The binder covers a surface of the gammaproteobacterial cell envelope biogenesis protein OmpA formed by β-strands, neighboring loops, a little helix and the C-terminal tail. Nothing here rests on binding measurements: every structure and outcome is a prediction.

The target sequence is: MKFQKTLLAVAMVGTLTGCTMTQNQKTAVGAGVGAVVGGVLGHQVNDKNGRYVGAVLGALAGAAIGRYMTQQQQELEKVLASSGINVTRVDDATIKLNLPESITFAVDKSNLNPAVYPSLNQIAAVLNKYPKTAVHVLGFTDSTGSDEYNMGLSQRRAQAAASYLASQGVVQGRLAVRGYGEGYPIADNGTASGRAQNRRAEIYIRAIEKGNEQAAYNPIY

The starting nanobody is: QVQLVETGGGLVQAGGSLRLSCATSGFTFSDFPMGWYRQAPGKERELVASIFIGGGTKYADSVKGRFTISRDNAKNTISLEMNSLKPDDTAVYYCNIQGPRRLRDKNWGQGTQVTVSS

A model of the two together, with the target as the first chain:
Amino acid sequence: MKFQKTLLAVAMVGTLTGCTMTQNQKTAVGAGVGAVVGGVLGHQVNDKNGRYVGAVLGALAGAAIGRYMTQQQQELEKVLASSGINVTRVDDATIKLNLPESITFAVDKSNLNPAVYPSLNQIAAVLNKYPKTAVHVLGFTDSTGSDEYNMGLSQRRAQAAASYLASQGVVQGRLAVRGYGEGYPIADNGTASGRAQNRRAEIYIRAIEKGNEQAAYNPIY
Amino acid sequence: QVQLVETGGGLVQAGGSLRLSCATSGFTFSDFPMGWYRQAPGKERELVASIFIGGGTKYADSVKGRFTISRDNAKNTISLEMNSLKPDDTAVYYCNIQGPRRLRDKNWGQGTQVTVSS
Repeated sequence: MKFQKTLLAVAMVGTLTGCTMTQNQKTAVGAGVGAVVGGVLGHQVNDKNGRYVGAVLGALAGAAIGRYMTQQQQELEKVLASSGINVTRVDDATIKLNLPESITFAVDKSNLNPAVYPSLNQIAAVLNKYPKTAVHVLGFTDSTGSDEYNMGLSQRRAQAAASYLASQGVVQGRLAVRGYGEGYPIADNGTASGRAQNRRAEIYIRAIEKGNEQAAYNPIY
Repeated sequence: QVQLVETGGGLVQAGGSLRLSCATSGFTFSDFPMGWYRQAPGKERELVASIFIGGGTKYADSVKGRFTISRDNAKNTISLEMNSLKPDDTAVYYCNIQGPRRLRDKNWGQGTQVTVSS
């Protein structure tokens, strides 16, 4: 497996070029409907149908998934307790991290707020300790602005967070990166408070199961 | 394991009222926007009412002013108060999350039948 060192340099420059969809990303969007699908720029591997093919550093027997994810959840809750990042258990195989815009990104920008770096370092450390997971890094906006602008912003934001995790040692092939624009509100876009909640990144951590390894990389949304 | 159990359907005359309830388990209920959906025979399932985290609501135009969605995070339940029912409201009603479609698609319950006679 090759780790592309140019991704670290490209992550600084690639944030500017991350708005351009690759042929594989275009194919995935055309086939997948509504969402940009891809990995970290420069390390994307997709099948002939445009689906992201993620790295498998290990896999879990089905009976082991619950305990593995509970242990990981507990570590994440501990290290993120005062961060403003909410940790949610979605099911036996899935943990969600909610990263509000206000603590994660510079105001109205896709570059990271430096204040979030300690939290992302801790997330990366846990992801490195628990390598038998797929890591989905998802971007979202509120309903203000055009659909196209919001899709681009959300993709760039997800890419910035994913590139930072990769710089902290998370294997790039584990990182599935997607922008969703305004398509999936969690709160009321009619209020300022609701729009603030919709402006976010989400990280979904999914266990890789023996005999069905790529299913962990199926789109969350 | 996520479970969604809908109850409270039945046969009512036009102009009548019903209250649907959805008991949920197996996920962190308060962290998800929730919805009531309905599916008439031969039609696609459609979202009719939404309740977001924090309690904000949104309704399909066809039910606005007649239906009221609510949630109880302590009991992990959502409800749909349906008033001024019309024959066009006849459908199987389902609750689910409004978040990730792939998670939602695994979790559909049996639904509860609402039949509105004229």

Residues are numbered sequentially along each chain, not by an antibody scheme. Each round alters the current lead, the best design so far. The starting nanobody has no reliably predicted position on the target.

## Round 1: Position 53

Does a smaller, polar residue in CDR2, p.Ile53Thr, help? The variant ranks worse and is dropped. Neither design docks convincingly, so contacts cannot tell us why.

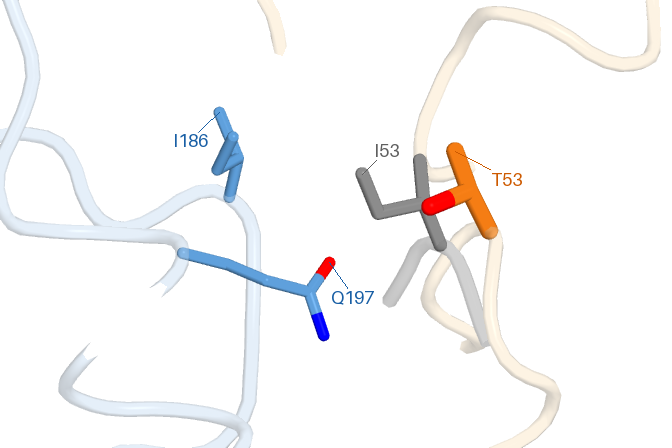
The change p.Ile53Thr, old side chain gray and new orange, is shown with target Ile186 and Gln197 in blue. The close-ups each come from a single predicted structure, whose polar contacts are dashed; a bond that most other predictions lack is treated as absent in the text.

## Round 2: Position 52

What about removing the neighboring ring with p.Phe52Gly? This gives a poorer predicted binder, so Phe52 stays. Placement remains too uncertain for a structural explanation.

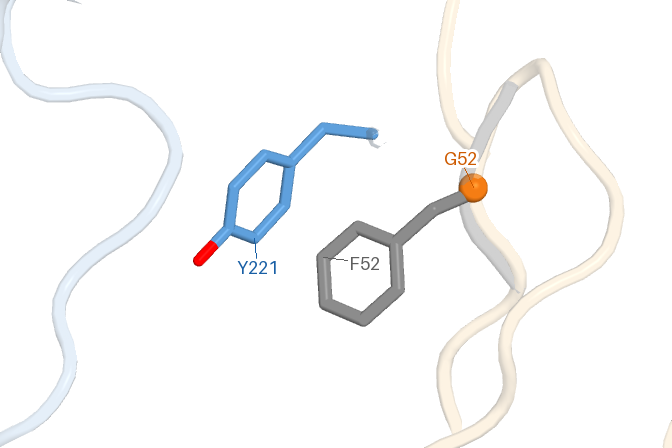
Here p.Phe52Gly appears with target Tyr221, the old binder overlaid on the new pose.

## Round 3: Position 102

How does a charge reversal in CDR3, p.Arg102Asp, fare? Predicted affinity increases, and this becomes the current lead. The nanobody now has a credible pose, with its Asp102 forming a salt bridge to Arg206 on a target strand. The original arginine plausibly faces repulsion there.

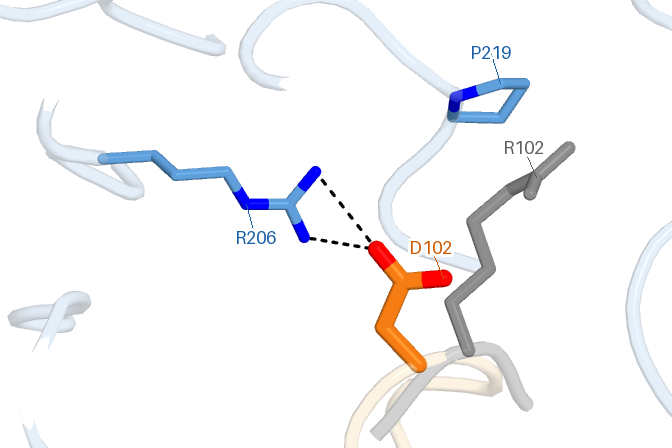
Target Arg206 and Pro219 accompany p.Arg102Asp, with the old binder overlaid on the new pose.

## Round 4: Position 105

Is an aromatic ring preferable to an acid further along CDR3, as in p.Asp105Tyr? The change is computed to be favorable and is kept. The contacts leave this unexplained: neither residue consistently touches the target, and binder Thr28 loses its packing against target Thr88.

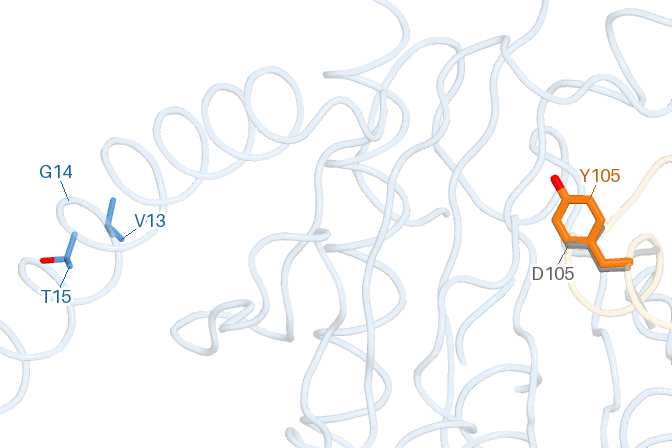
The change p.Asp105Tyr is drawn with target Val13, Gly14 and Thr15.

## Round 5: Positions 99 and 102

What happens when CDR3 takes two hydrophobic residues, p.Gly99Phe and p.Asp102Ile? The pair is superior by the score, and both carry forward.

Where Gly99 only grazes target Tyr221, Phe99 rests against both Tyr184 and Tyr221, natural partners for an aromatic ring. Ile102 gives up the salt bridge but lies against target Arg206 and Ile220, with a backbone-to-backbone hydrogen bond to the latter. Binder Ile53 also gains contact with target Ala187. Burying more nonpolar surface may explain the gain, though neither change can be credited alone.

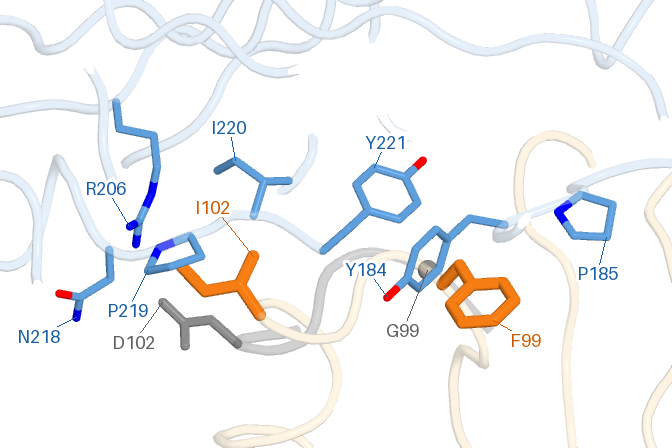
Both p.Gly99Phe and p.Asp102Ile appear with target residues including Tyr184, Arg206, Ile220 and Tyr221.

## Round 6: Position 101

Does the kind of positive side chain matter in p.Arg101Lys? The variant ranks about the same, and the current lead keeps arginine. Lysine preserves the backbone bond to target Ile220 and the packing against Tyr221, but loses a hydrogen bond to that tyrosine's backbone. Binder Ile53 also stops packing against target Ala187 and Gln197. These losses apparently cost little.

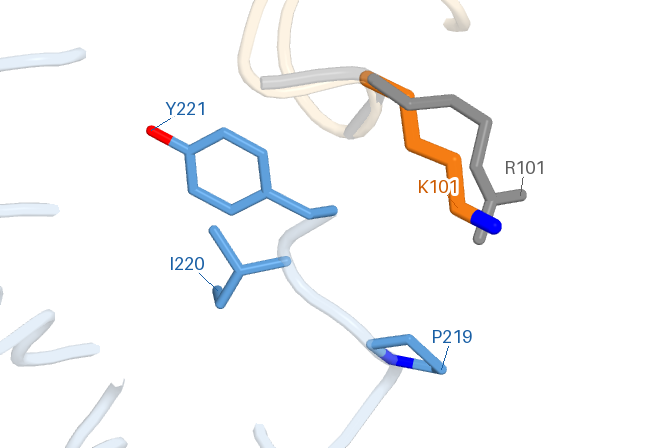
The change p.Arg101Lys is shown with target Pro219, Ile220 and Tyr221.

## Round 7: Position 102

What does trimming one carbon with p.Ile102Val do? Predicted affinity is essentially unchanged, and Ile102 stays. Valine loses contact with target Arg206 while retaining the packing and backbone bond with Ile220, suggesting that nonpolar contact with the arginine contributes little.

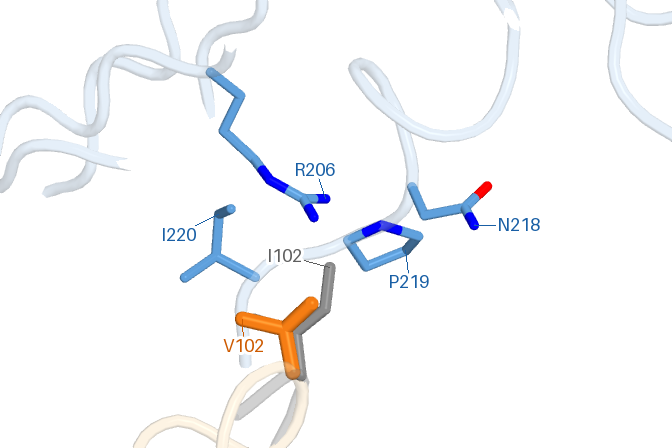
Target Arg206, Asn218, Pro219 and Ile220 are drawn with p.Ile102Val.

## Round 8: Position 53

Would a larger hydrophobic side chain, p.Ile53Phe, suit CDR2? The variant is a far poorer predicted binder and is discarded. Ile53 nestles against target Ile186, Ala187 and Gln197, its backbone hydrogen-bonded to that of Ile186. Phenylalanine loses that bond and the Ala187 contact, perhaps because its bulk holds the backbones apart.

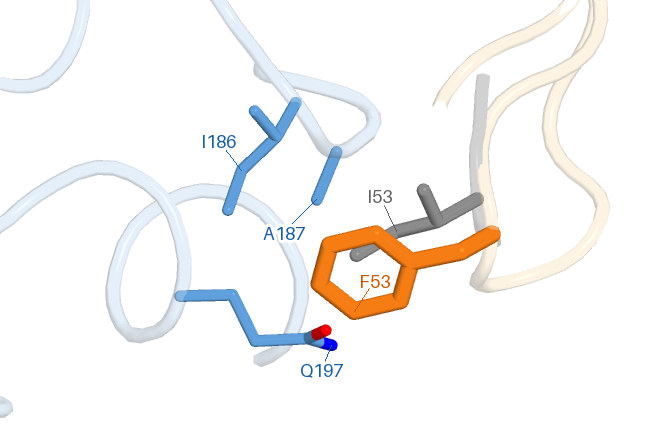
Here p.Ile53Phe appears with target Ile186, Ala187 and Gln197.

## Round 9: Positions 27, 53 and 99

What if all three CDRs change, through p.Phe27Ser, p.Ile53Tyr and p.Phe99Arg? Predicted affinity decreases sharply, and none is kept. The nanobody can no longer be placed reliably. In the current lead, Phe27 only brushes target Val90, whereas Ile53 holds the target's Ile186 loop and Phe99 meets two target tyrosines. Disturbing those last two sites seems the likelier cause, but the effects cannot be separated.

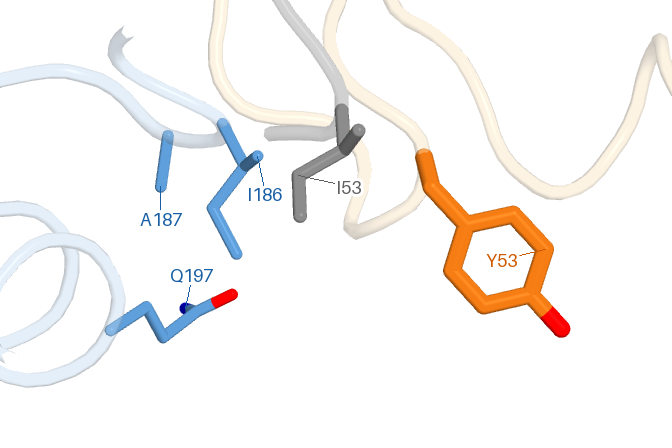
Of these changes, p.Ile53Tyr is shown, with target Ile186, Ala187 and Gln197.

## Round 10: Position 33

Does CDR1 benefit from the longer reach of p.Pro33Met? The change is computed to be unfavorable, so proline stays. Pro33 sits against target Ile186, while methionine only skims Pro185 and Ile186, and binder Ile53 loses its packing against target Ala187 and Gln197. A compact, rigid ring probably fits this loop better than a flexible chain.

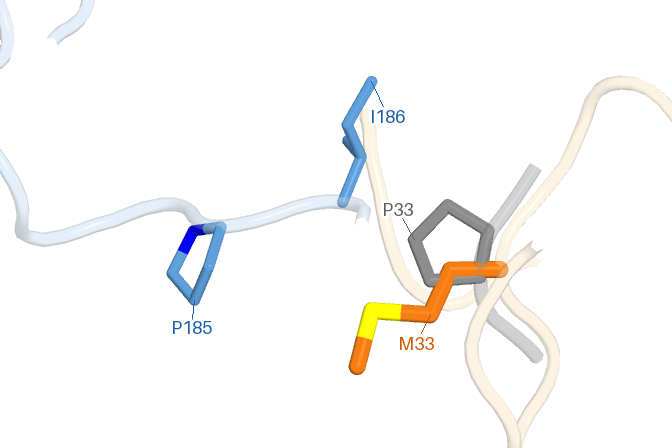
The change p.Pro33Met is drawn with target Pro185 and Ile186.

## Round 11: Position 100

How does CDR3 respond to p.Pro100Leu? The variant is inferior by the score and is set aside. Pro100 contacts target Tyr204, Ile220 and Tyr221; leucine keeps only the tyrosines. New contacts, binder Asp31 with target Thr88 and binder Phe99 with target Pro185, do not compensate. Proline's shape may matter as much as its nonpolar character.

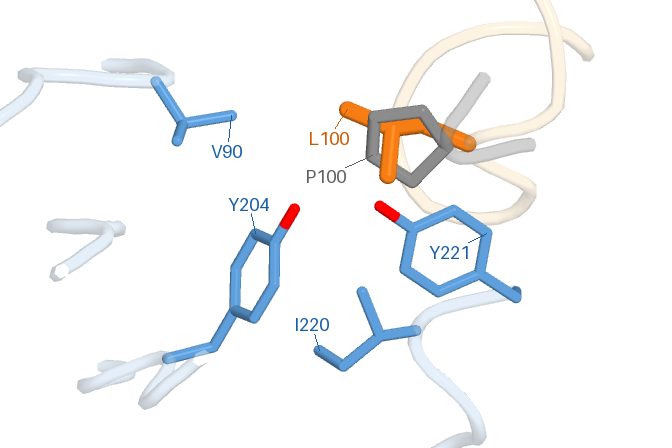
Target Val90, Tyr204, Ile220 and Tyr221 accompany p.Pro100Leu.

## Round 12: Positions 32 and 52

What follows when two rings become small polar groups, with p.Phe32Ser and p.Phe52Asn? The design ranks far worse, and the current lead stands. Beforehand, Phe32 leans on target Thr88 and Phe52 spans target Pro185 through Asp188; afterward, no dependable pose emerges. Losing broad packing surfaces is a likely cause, though each ring's share is unknown.

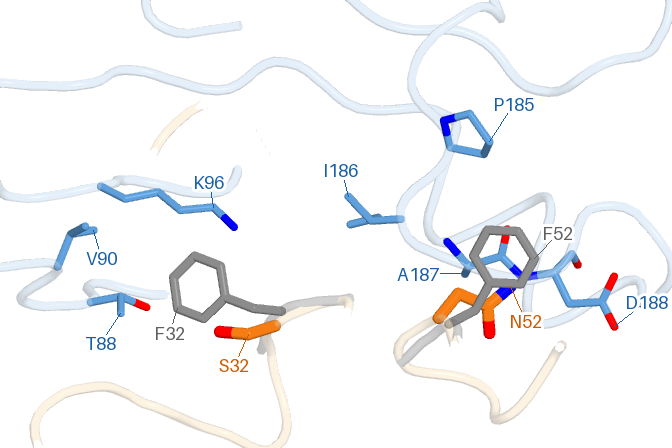
Overlaid on the earlier pose, p.Phe32Ser and p.Phe52Asn appear with target residues including Thr88, Val90 and Pro185 through Asp188.

## Round 13: Position 53

Could an amide capable of hydrogen bonding, p.Ile53Asn, serve CDR2? Predicted affinity decreases, so isoleucine remains. Asparagine makes only glancing contact with target Ile186, Ala187 and Gln197, and the backbone bond disappears. Snug nonpolar packing may help hold that bond in place.

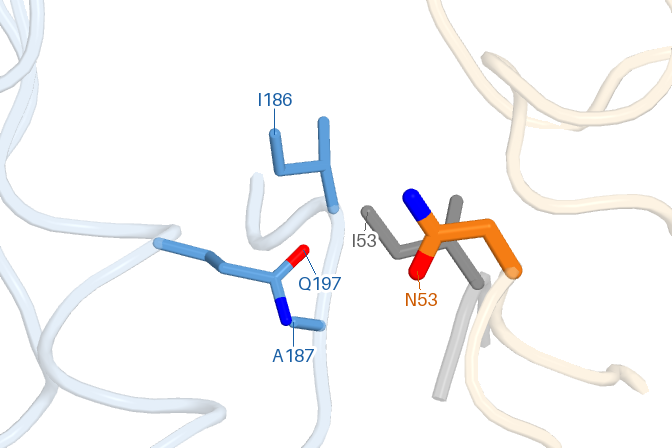
The change p.Ile53Asn is shown with target Ile186, Ala187 and Gln197.

## Round 14: Position 100

What does a negative charge in CDR3, p.Pro100Asp, bring? It is computed to be strongly unfavorable and is rejected. Proline's seat against target Tyr204, Ile220 and Tyr221 gives way to an uncertain placement of the whole nanobody. Aspartate presumably combines the loss of proline's shape with the cost of burying a charge.

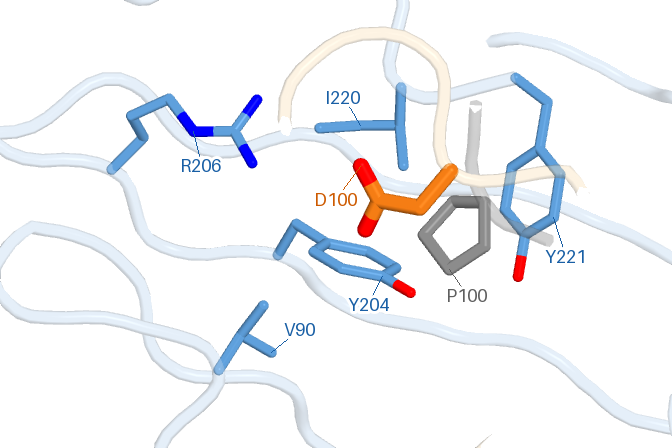
Here p.Pro100Asp appears with target Val90, Tyr204, Arg206, Ile220 and Tyr221.

## Round 15: Positions 102, 103 and 105

How do p.Ile102Asp, p.Leu103Ile and p.Tyr105Asp fare together? They give a better predicted binder, and all are kept.

Asp102 regains the salt bridge to target Arg206 while retaining the packing and backbone bond with Ile220. Ile103 meets target Val90 as leucine does, and binder position 105 still has no lasting contact. Elsewhere, the backbone of binder Gln1 gains a hydrogen bond to target Asp92, and binder Phe27 and Thr28 settle against target Val90 and Thr88, respectively. Both the charge pair and the wider contact may contribute, but no change is isolated.

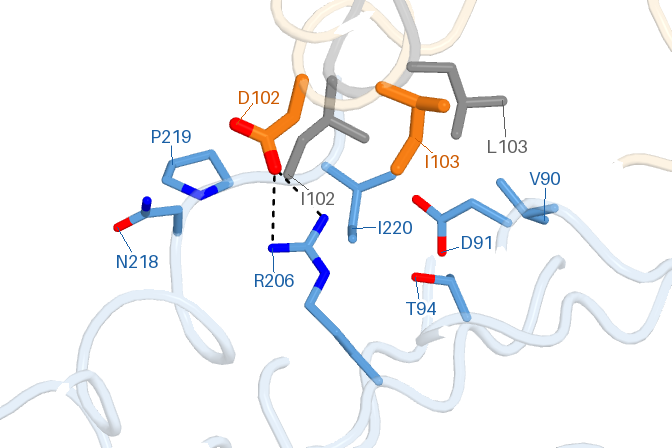
Both p.Ile102Asp and p.Leu103Ile are drawn with target residues including Val90, Arg206 and Ile220.

## The resulting design

The round 15 design is the best overall, ranking far better than the start, with a confidently predicted interface. Its net changes are p.Gly99Phe, p.Arg102Asp and p.Leu103Ile.

Its sequence is: QVQLVETGGGLVQAGGSLRLSCATSGFTFSDFPMGWYRQAPGKERELVASIFIGGGTKYADSVKGRFTISRDNAKNTISLEMNSLKPDDTAVYYCNIQFPRDIRDKNWGQGTQVTVSS

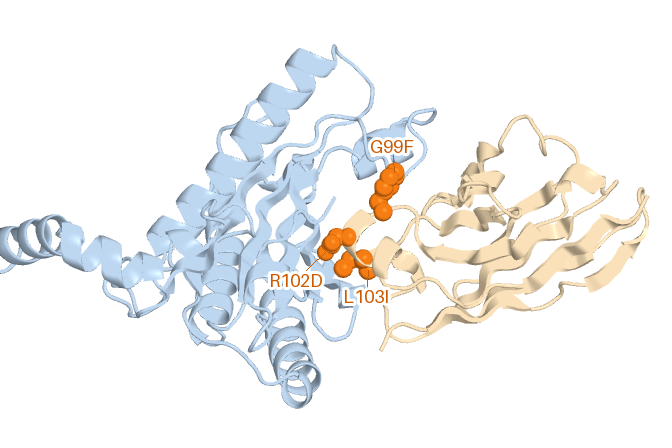
The whole complex shows the target in pale blue and the binder in pale orange, with side chains that differ from the start as orange spheres.

So what does this target want? In CDR3, the predictions favor an aromatic Phe99 against target Tyr184 and Tyr221, a compact Pro100 against the tail and Tyr204, and an acidic Asp102 facing target Arg206, although Phe99 is never tested alone. Binder position 102 also accommodates isoleucine or valine, position 101 takes arginine or lysine, and an aliphatic residue at 103 meets target Val90.

Along the target's Ile186 loop, they favor the binder's rigid Pro33, aromatic Phe52 and branched, nonpolar Ile53 with its backbone hydrogen bond, while binder Phe32 covers the target's Thr88 strand. They disfavor rings or polar groups at binder position 53, removing the rings at 32 and 52 together, and replacing either proline, especially with an acid at 100.